# Reshaping an antibody interface with a muconolactone isomerase domain protein

The target is a muconolactone isomerase domain-containing protein from Sphingobacteriales bacterium UPWRP_1: MSLYMIDIQLPDDFTPDFIELIPYQRAHIDQLMNNGKVVSYSLAANRSKLWVIIDADNRREVYDILSGFPIFDYIKPIVSELAFHNHAEHGLLQFSLN

The starting binder is an antibody Fv: VH: QVQLVQSGAEVKKPGESLKISCKGSGYTFTDYWVGWVRQKPGKGLEWVGIIFPEEDYTRYSPSFQGLVTFSADKSSSTAYLQWSSLQASDTAIYYCARSGDPKEPFAFDVWGQGTTVTVSS VL: QSVLTQPPSASGTPGQRVTISCSGGSSITEIRGLNWYQQLPATAPKLLIYNGKRRPSGVSDRFSGSKSGTSASLAISGLQSVDEADYFCAARDIYSVDSLFGGGTKLTVL

This is the structural model for those sequences.
């Protein structure tokens, strides 16, 4: 089990055909986050780039996941296996009141 | 000029192996997918599967899973379709086709001329 | 398994408009990347329509694609004898790169 960083160049021009897929993409990637296959995703402010972190056993599974993206036809992903991934956390605050 | 050129016709016997080729030119080979399509005599088109050469990523139709193998050689811009053991039912024309042009997303926009494979005892 | 259903044949006379249908079983809304291919006798297929209604450069505007309810259609206006060919729809599931061809329609120009 490994984490992969996916660097995605989005289309320069958001055609009507591409725009029509965005709601399906959003719903699909949220489902992948809910089941743990997508760890996080980030969109550049100018909407030129999308970065996705995927939890997968190997590169083949990464491409199985990417090929299921509704917008897949319009993107050129670059896949890098991560040695580690750190993000800011609040230490051991798991007992905090709700 | 963007084109796909396939290897020549093959006449084989059942049980023999075969590897046919599809060479791309006039474009950046590793930026595109190569699909394989079968057409039996007098029949329609059947999707065999697809390969993305840059990542050696393959998808096979369920009907062909375990029956054929795709590969690609990036340095020669060539995709391959391979059988380990041909059957008479493999007699068909096999086309390769390019996919993944951003202008025509995931359509097979360029086709090879086809390779006729005849398997008979 | 999903299938794309086409009539096995169609016909028309020169100058007429002919339509060829393609239906995706139970739900057409899960079909995307719907493409149409023309195969002239003894030749490789050629892309006519991609993504339902788009024409590649060099394809005559006599060819158009559309969707109606539970099916998609290829329309050929101003029918010519050179249009006599087999026509295939192809599509894929919105969540996969796996493709599927329809059974094909043989168009005869009377």
């Amino acid at each position: 089990m490994s984490l992969y960083m996916i660097d995605i160049q989005l289309p320069d021009d958001f055609t009507p055909d591409f725009i029509e897929l965005i709601p399906y993409q959003r719903a699909h990637i949220d489902q992948l986050m809910n089941n743990g296959k997508v760890v996080s995703y980030s969109l550049a402010a100018n909407r030129s780039k999308l970065w996705v972190i995927i939890d997968a056993d190997n590169r083949r599974e990464v491409y199985d996941i990417l090929s299921g993206f509704p917008i897949f036809d319009y993107i050129k992903p670059i896949v890098s296996e991560l040695a580690f991934h750190n993000h800011a956390e609040h230490g051991l605050l798991q007992f905090s009141l709700n | 000029q963007v084109q796909l050129v396939q290897s020549g016709a093959e006449v084989k016997k059942p049980g023999e192996s075969l590897k046919i080729s599809c060479k791309g030119s006039g474009y950046t080979f590793t930026d595109y997918w190569v699909g394989w399509v079968r057409q039996k005599p007098g029949k329609g088109l059947e999707w065999v599967g697809i390969i993305f050469p840059e990542e050696d990523y393959t998808r096979y139709s369920p009907s062909f899973q375990g029956l054929v193998t795709f590969s690609a050689d990036k340095s020669s811009s060539t995709a391959y379709l391979q059988w380990s053991s041909l059957q008479a039912s493999d007699t068909a024309i096999y086309y390769c086709a390019r996919s993944g042009d951003p202008k025509e997303p995931f359509a097979f926009d360029v086709w090879g001329q086809g390779t006729t494979v005849t398997v008979s005892s | 398994q999903s299938v794309l259903t086409q009539p096995p044949s169609a016909s028309g006379t020169p100058g007429q408009r002919v339509t060829i249908s393609c239906s995706g079983g139970s739900s057409i809304t899960e079909i995307r990347g719907l493409n149409w291919y023309q195969q002239l006798p003894a030749t490789a297929p050629k892309l006519l329509i991609y993504n339902g209604k788009r024409r590649p450069s060099g394809v005559s505007d006599r060819f158009s694609g559309s969707k109606s309810g539970t099916s998609a259609s290829l329309a050929i206006s101003g029918l010519q004898s050179v249009d006599e060919a087999d026509y295939f729809c192809a599509a894929r599931d919105i969540y996969s790169v796996d493709s599927l061809f329809g059974g094909g329609t043989k168009l005869t120009v009377l």

The site is largely helical, mixing nonpolar and aromatic target residues (L21, Y24, Y63, P70, F72) with charged ones (D17, R59, R60, D64, D73). Binder residues are prefixed VH or VL, and unprefixed residues belong to the target. Numbering is sequential along each chain. All structures and binding effects are computed rather than measured.

## Round 1: VH E55T, VL Y95F, VL V97P

VH E55 forms a salt bridge with R59 and rests against Y63. VL Y95 touches H28 and P70, and VL V97 meets S67 and F72.

One would expect this variant to bind far more weakly than the start. No reliable pose emerges. Losing a charge pair, removing a hydroxyl or constraining CDR-L3 with proline could each be responsible.

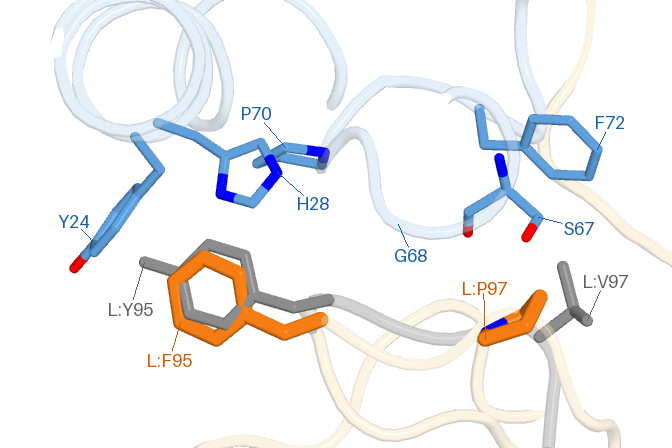
VL Y95F and VL V97P (old side chains gray, new orange) with target Y24, H28, S67, P70 and F72 (blue). In every panel, a dashed line is a polar contact in that particular model; the text counts only contacts that most of the models share.

## Round 2: VL Y95F, VL V97L

The ring against H28 and P70 again loses its hydroxyl, while the valine against S67 and F72 grows by one carbon.

Predicted affinity falls far below that of the start, and the binding geometry becomes uncertain. These conservative swaps may disturb a close fit, though their effects cannot be separated.

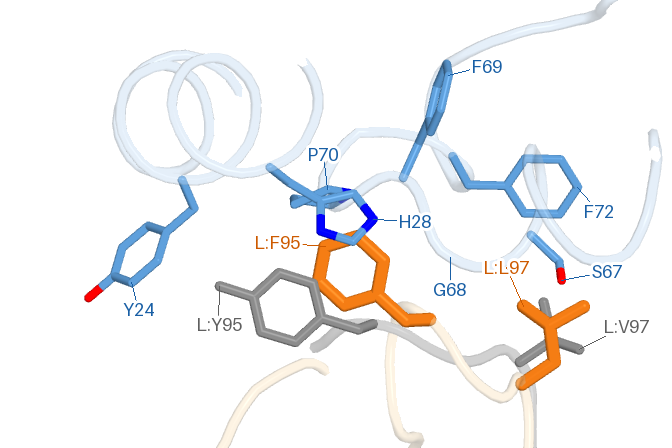
VL Y95F and VL V97L, overlaid on the earlier pose, with target H28, S67, P70 and F72.

## Round 3: VH F106G

This swap removes a CDR-H3 ring that lies against D73.

The modelled complex binds much less tightly than the starting one and has no dependable pose. Glycine removes packing and frees the backbone, which this version of the binder apparently cannot accommodate.

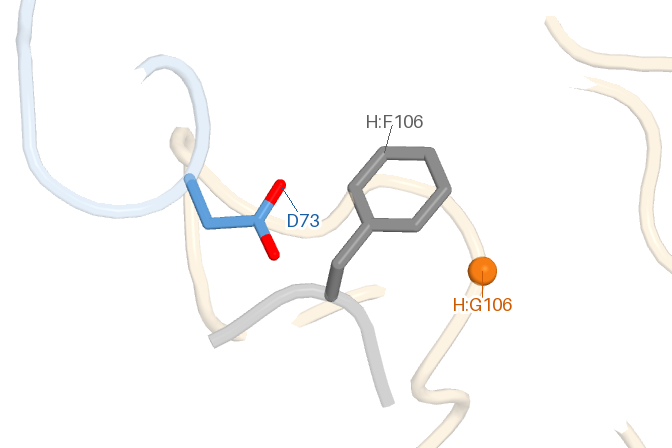
VH F106G, overlaid on the earlier pose, with target D73.

## Round 4: VL G52N, VL I94L

VL G52 makes no consistent target contact, whereas VL I94 touches L21, Y24 and P70.

One would expect tighter binding than at the start, so both swaps carry forward. VL N52 also lacks a lasting contact, and VL L94 touches only P70. The contacts do not explain the gain.

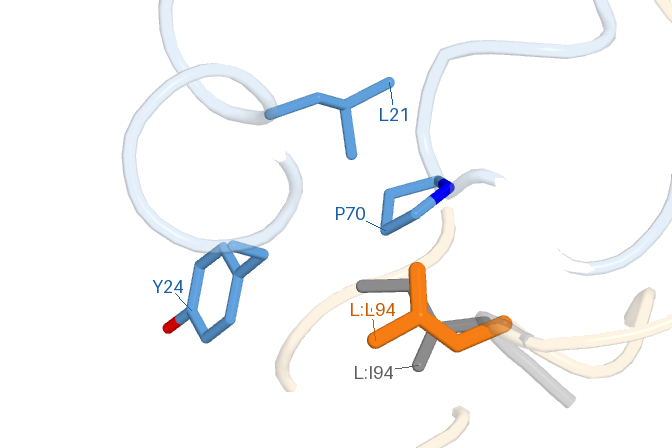
VL I94L with target L21, Y24 and P70.

## Round 5: VL I31V, VL N51P, VL S96G

VL I31 leans on Y24, VL N51 hydrogen-bonds to D17, and VL S96 grazes S67 and G68.

Computed affinity drops sharply relative to the best design so far, leaving no trustworthy pose. Proline cannot donate the hydrogen bond to D17, a plausible cost, but either companion swap may contribute.

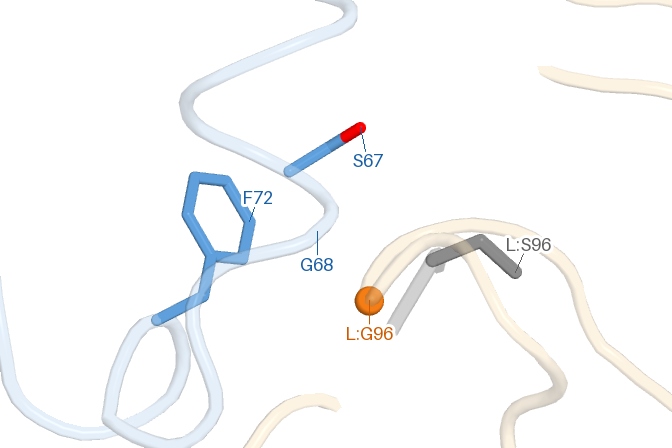
VL S96G with target S67, G68 and F72.

## Round 6: VH F106G

The ring beside D73 is removed again, now with the round 4 swaps present.

The complex is predicted to bind far less tightly than the best design so far, and its arrangement is unresolved. Those VL swaps apparently do not compensate for the missing ring.

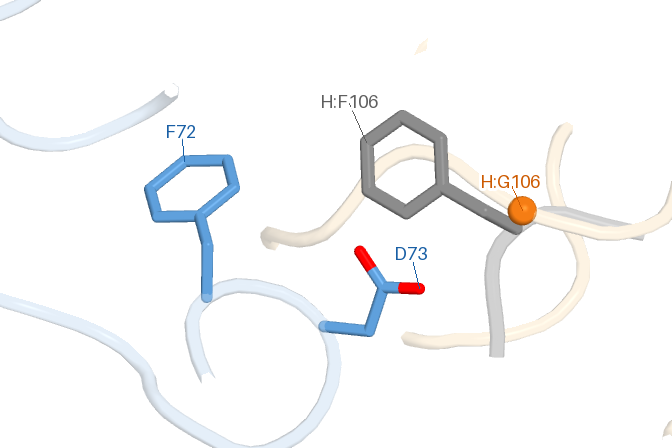
VH F106G, overlaid on the earlier pose, with target F72 and D73.

## Round 7: VH D31Y, VH F106Y, VL Y95K

VH D31 brushes K76, VH F106 meets D73, and VL Y95 covers H28 and P70.

One would expect much weaker binding than with the best design so far. No clear pose results. Flexible, charged lysine may be a poor substitute for a ring against histidine and proline, although the added VH bulk could also matter.

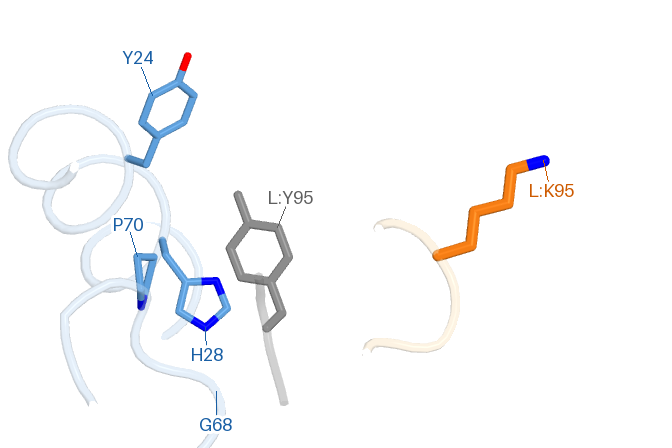
VL Y95K, overlaid on the earlier pose, with target Y24, H28, G68 and P70.

## Round 8: VH T58N, VH P105F

VH T58 hydrogen-bonds to R60 through its backbone, and VH P105 nestles against D73 and Y74.

Predicted affinity decreases relative to the best design so far. VH N58 keeps the backbone bond, but VH F105 finds no stable contact. Losing proline's compact fit and rigidity is the likelier cause, though neither swap is tested alone.

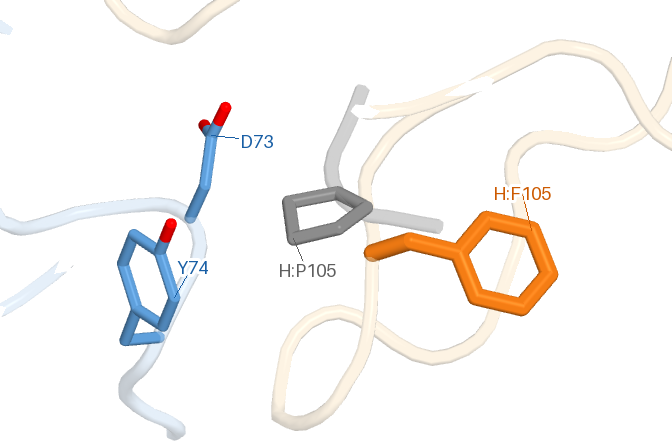
VH P105F with target D73 and Y74.

## Round 9: VH Y57S, VL I31V

VH Y57 lies across R60, Y63 and D64 and hydrogen-bonds to D64 and S67. VL I31 touches Y24.

The modelled complex binds far less tightly than the best design so far, without a credible pose. Serine retains a hydroxyl but probably lacks the reach and surface to replace tyrosine. The VL swap's share is unknown.

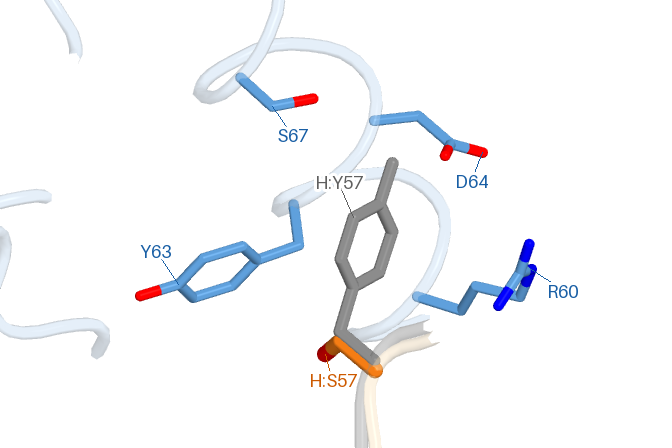
VH Y57S, overlaid on the earlier pose, with target R60, Y63, D64 and S67.

## Round 10: VL I31A

The CDR-L1 side chain against Y24 shrinks to a methyl group.

One would expect this variant to bind more tightly than the best design so far, and it carries forward. VL A31 has no regular target contact, but VH F106 gains packing against L21 and I71 and a backbone hydrogen bond to D73. Meanwhile VH P105 leaves D73, VH Y57 loses its bond to S67, and VL R32 loses its bond to the P70 backbone. The smaller residue may let the Fv settle differently.

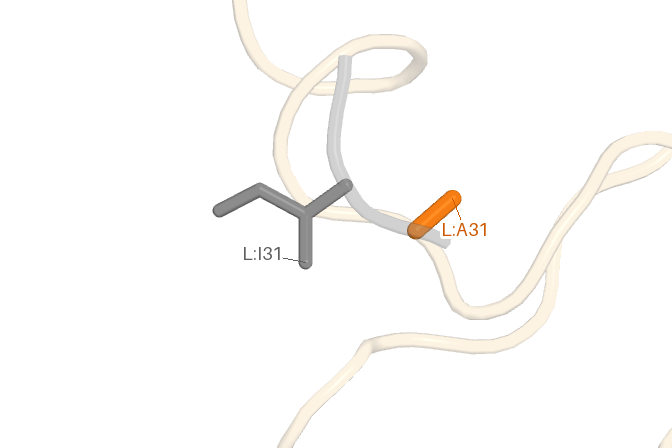
VL I31A, with the old binder overlaid on the new pose and no target residue close enough to draw.

## Round 11: VL I28D

A CDR-L1 isoleucine with no persistent target contact becomes aspartate.

Computed affinity falls steeply relative to the best design so far. VL D28 does not engage the target either, yet VH F106 loses L21 and I71, while several contacts lost in round 10 return. A charge at this hydrophobic position may disturb the loop and shift the whole interface.

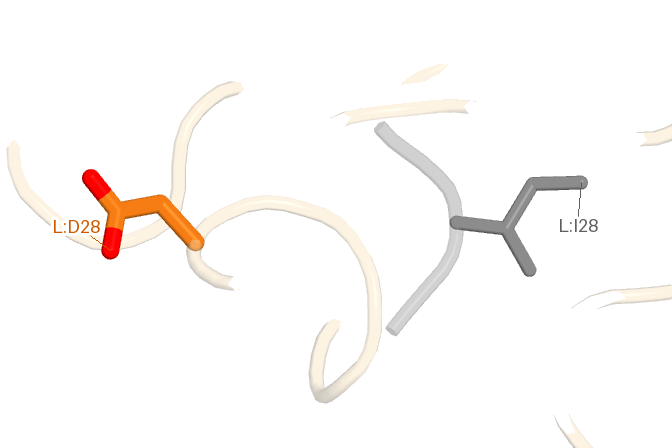
VL I28D, with the old binder overlaid on the new pose and no target residue close enough to draw.

## Round 12: VH F106G

The phenylalanine being replaced now touches L21, I71, D73 and Y74, and its backbone bonds to D73.

The predicted complex binds much less tightly than the best design so far and lacks a well-defined pose. In this setting, the ring seems to support the interface or the shape of CDR-H3.

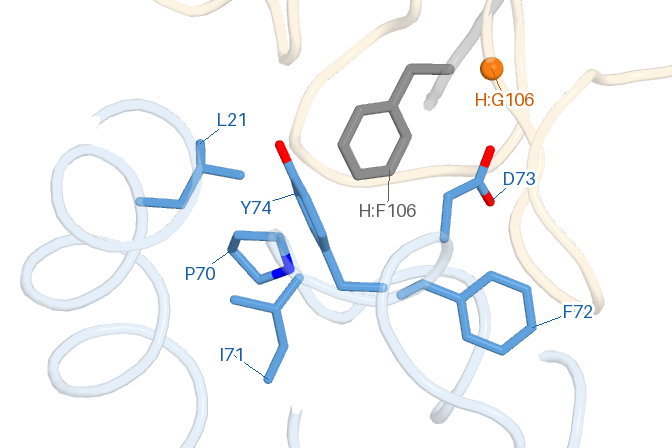
VH F106G, overlaid on the earlier pose, with target L21, I71, D73 and Y74.

## Round 13: VH F106M, VL Y95F

Methionine replaces the ring among L21, I71, D73 and Y74, and the tyrosine against H28 and P70 loses its hydroxyl.

One would expect weaker binding than with the best design so far. VH M106 retains only D73, VL F95 retains only H28, and VL L94 loses Y24 and P70. Thinner packing probably outweighs the contacts gained by VH P105 and VL V97, and either swap could be the cause.

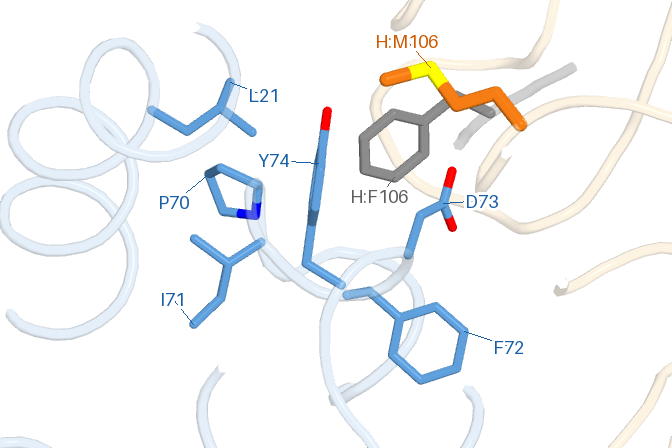
VH F106M with target L21, I71, D73 and Y74.

## Round 14: VH G100N, VH F106K

VH G100 just reaches D73, while VH F106 sits among L21, I71, D73 and Y74.

Modelled affinity is far below that of the best design so far, and the new contacts cannot be assigned. Lysine may suit nonpolar L21 and I71 poorly despite the nearby acid, or asparagine may crowd the loop.

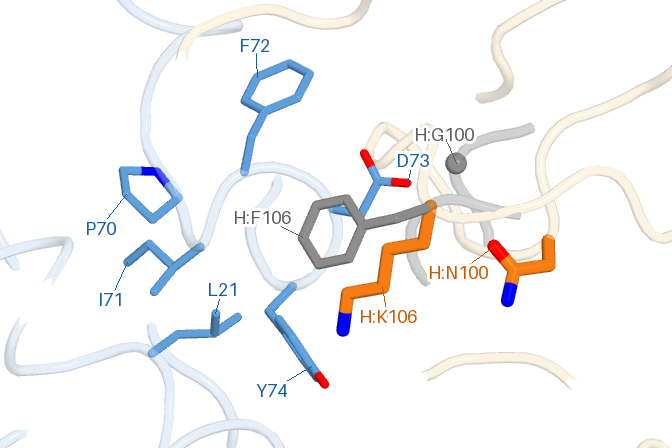
VH F106K and VH G100N, overlaid on the earlier pose, with target L21, I71, D73 and Y74.

## Round 15: VH E104M, VH F106G, VL D98K

Neither VH E104 nor VL D98 consistently touches the target. VH F106 contacts L21, I71, D73 and Y74.

The complex is predicted to bind more tightly than the best design so far, and all three swaps carry forward. VH G106 only skims D73, and VH M104 and VL K98 make no lasting contact. However, the VH G100 backbone now hydrogen-bonds to K76, and VH P102 presses against Y74 and K76.

Since VH F106G alone is repeatedly unfavorable, one or both companion swaps appear to change its effect. Removing acidic groups may allow another loop shape or ease the approach to D73.

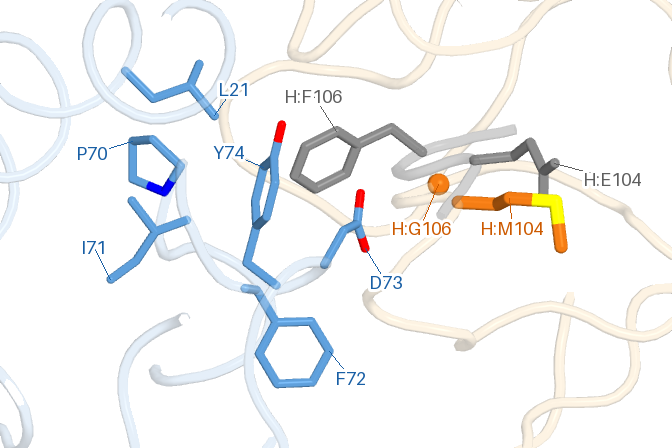
VH F106G and VH E104M with target L21, I71, D73 and Y74.

## Round 16: VH F52R, VL S96F, VL V97I

VH F52 rests on Y63, VL S96 grazes S67 and G68, and VL V97 meets S67 and F72.

One would expect weaker binding than with the best design so far. VH R52 hydrogen-bonds to Y63 and the P77 backbone, VL F96 merely brushes S67, and VL I97 keeps valine's partners. VH Y57, however, loses R60 and D64. The new polar contacts may not repay that loss, though no single swap can be blamed.

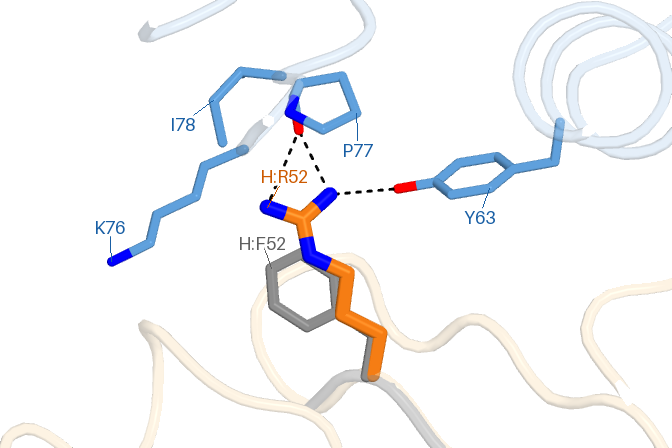
VH F52R, with the old binder overlaid on the new pose, beside target Y63, K76, P77 and I78.

## What the predictions favor

The best design overall comes from round 15 and is predicted to bind far better than the start. It carries E104M and F106G in VH, and I31A, G52N, I94L and D98K in VL.

Its sequence is: VH: QVQLVQSGAEVKKPGESLKISCKGSGYTFTDYWVGWVRQKPGKGLEWVGIIFPEEDYTRYSPSFQGLVTFSADKSSSTAYLQWSSLQASDTAIYYCARSGDPKMPGAFDVWGQGTTVTVSS VL: QSVLTQPPSASGTPGQRVTISCSGGSSITEARGLNWYQQLPATAPKLLIYNNKRRPSGVSDRFSGSKSGTSASLAISGLQSVDEADYFCAARDLYSVKSLFGGGTKLTVL

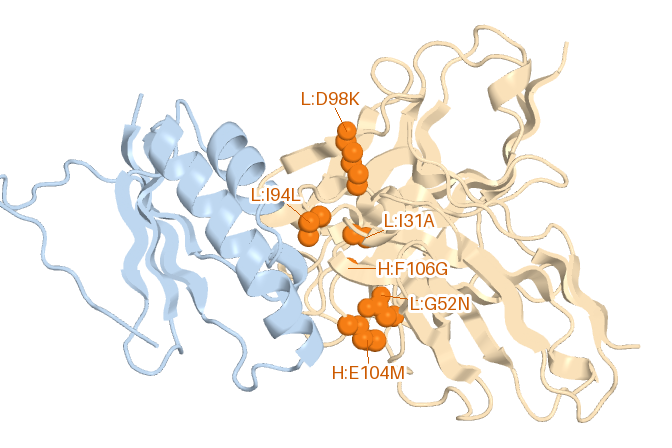
The final complex, with the target pale blue, the binder pale orange and side chains changed from the start as orange spheres.

In VH, the predictions favor aromatic packing. VH W33 meets F72, VH F52 meets Y63, and VH Y57 combines a broad ring with hydrogen bonds to D64 and S67. Compact CDR-H3 residues (VH G100, P102 and P105) fit along D73, Y74 and K76.

In VL, they favor leucine at 94 against Y24 and P70, tyrosine at 95 against H28 and P70, and valine at 97 against S67 and F72. Complementary polar groups complete the interface: VH E55 pairs with R59, VL N51 and VL R54 with D17, and VL R32 and VL R92 with D73. Several of these positions are never varied, so their roles rest on modelled contacts alone.

The predictions prefer alanine to isoleucine at VL 31 and argue against aspartate at VL 28. Combined swaps also suggest avoiding a small residue at VH 57, a bulky one at VH 105, proline at VL 51 or 97, and replacement of VL Y95. At VH 106, they favor keeping phenylalanine unless glycine comes together with VH E104M and VL D98K.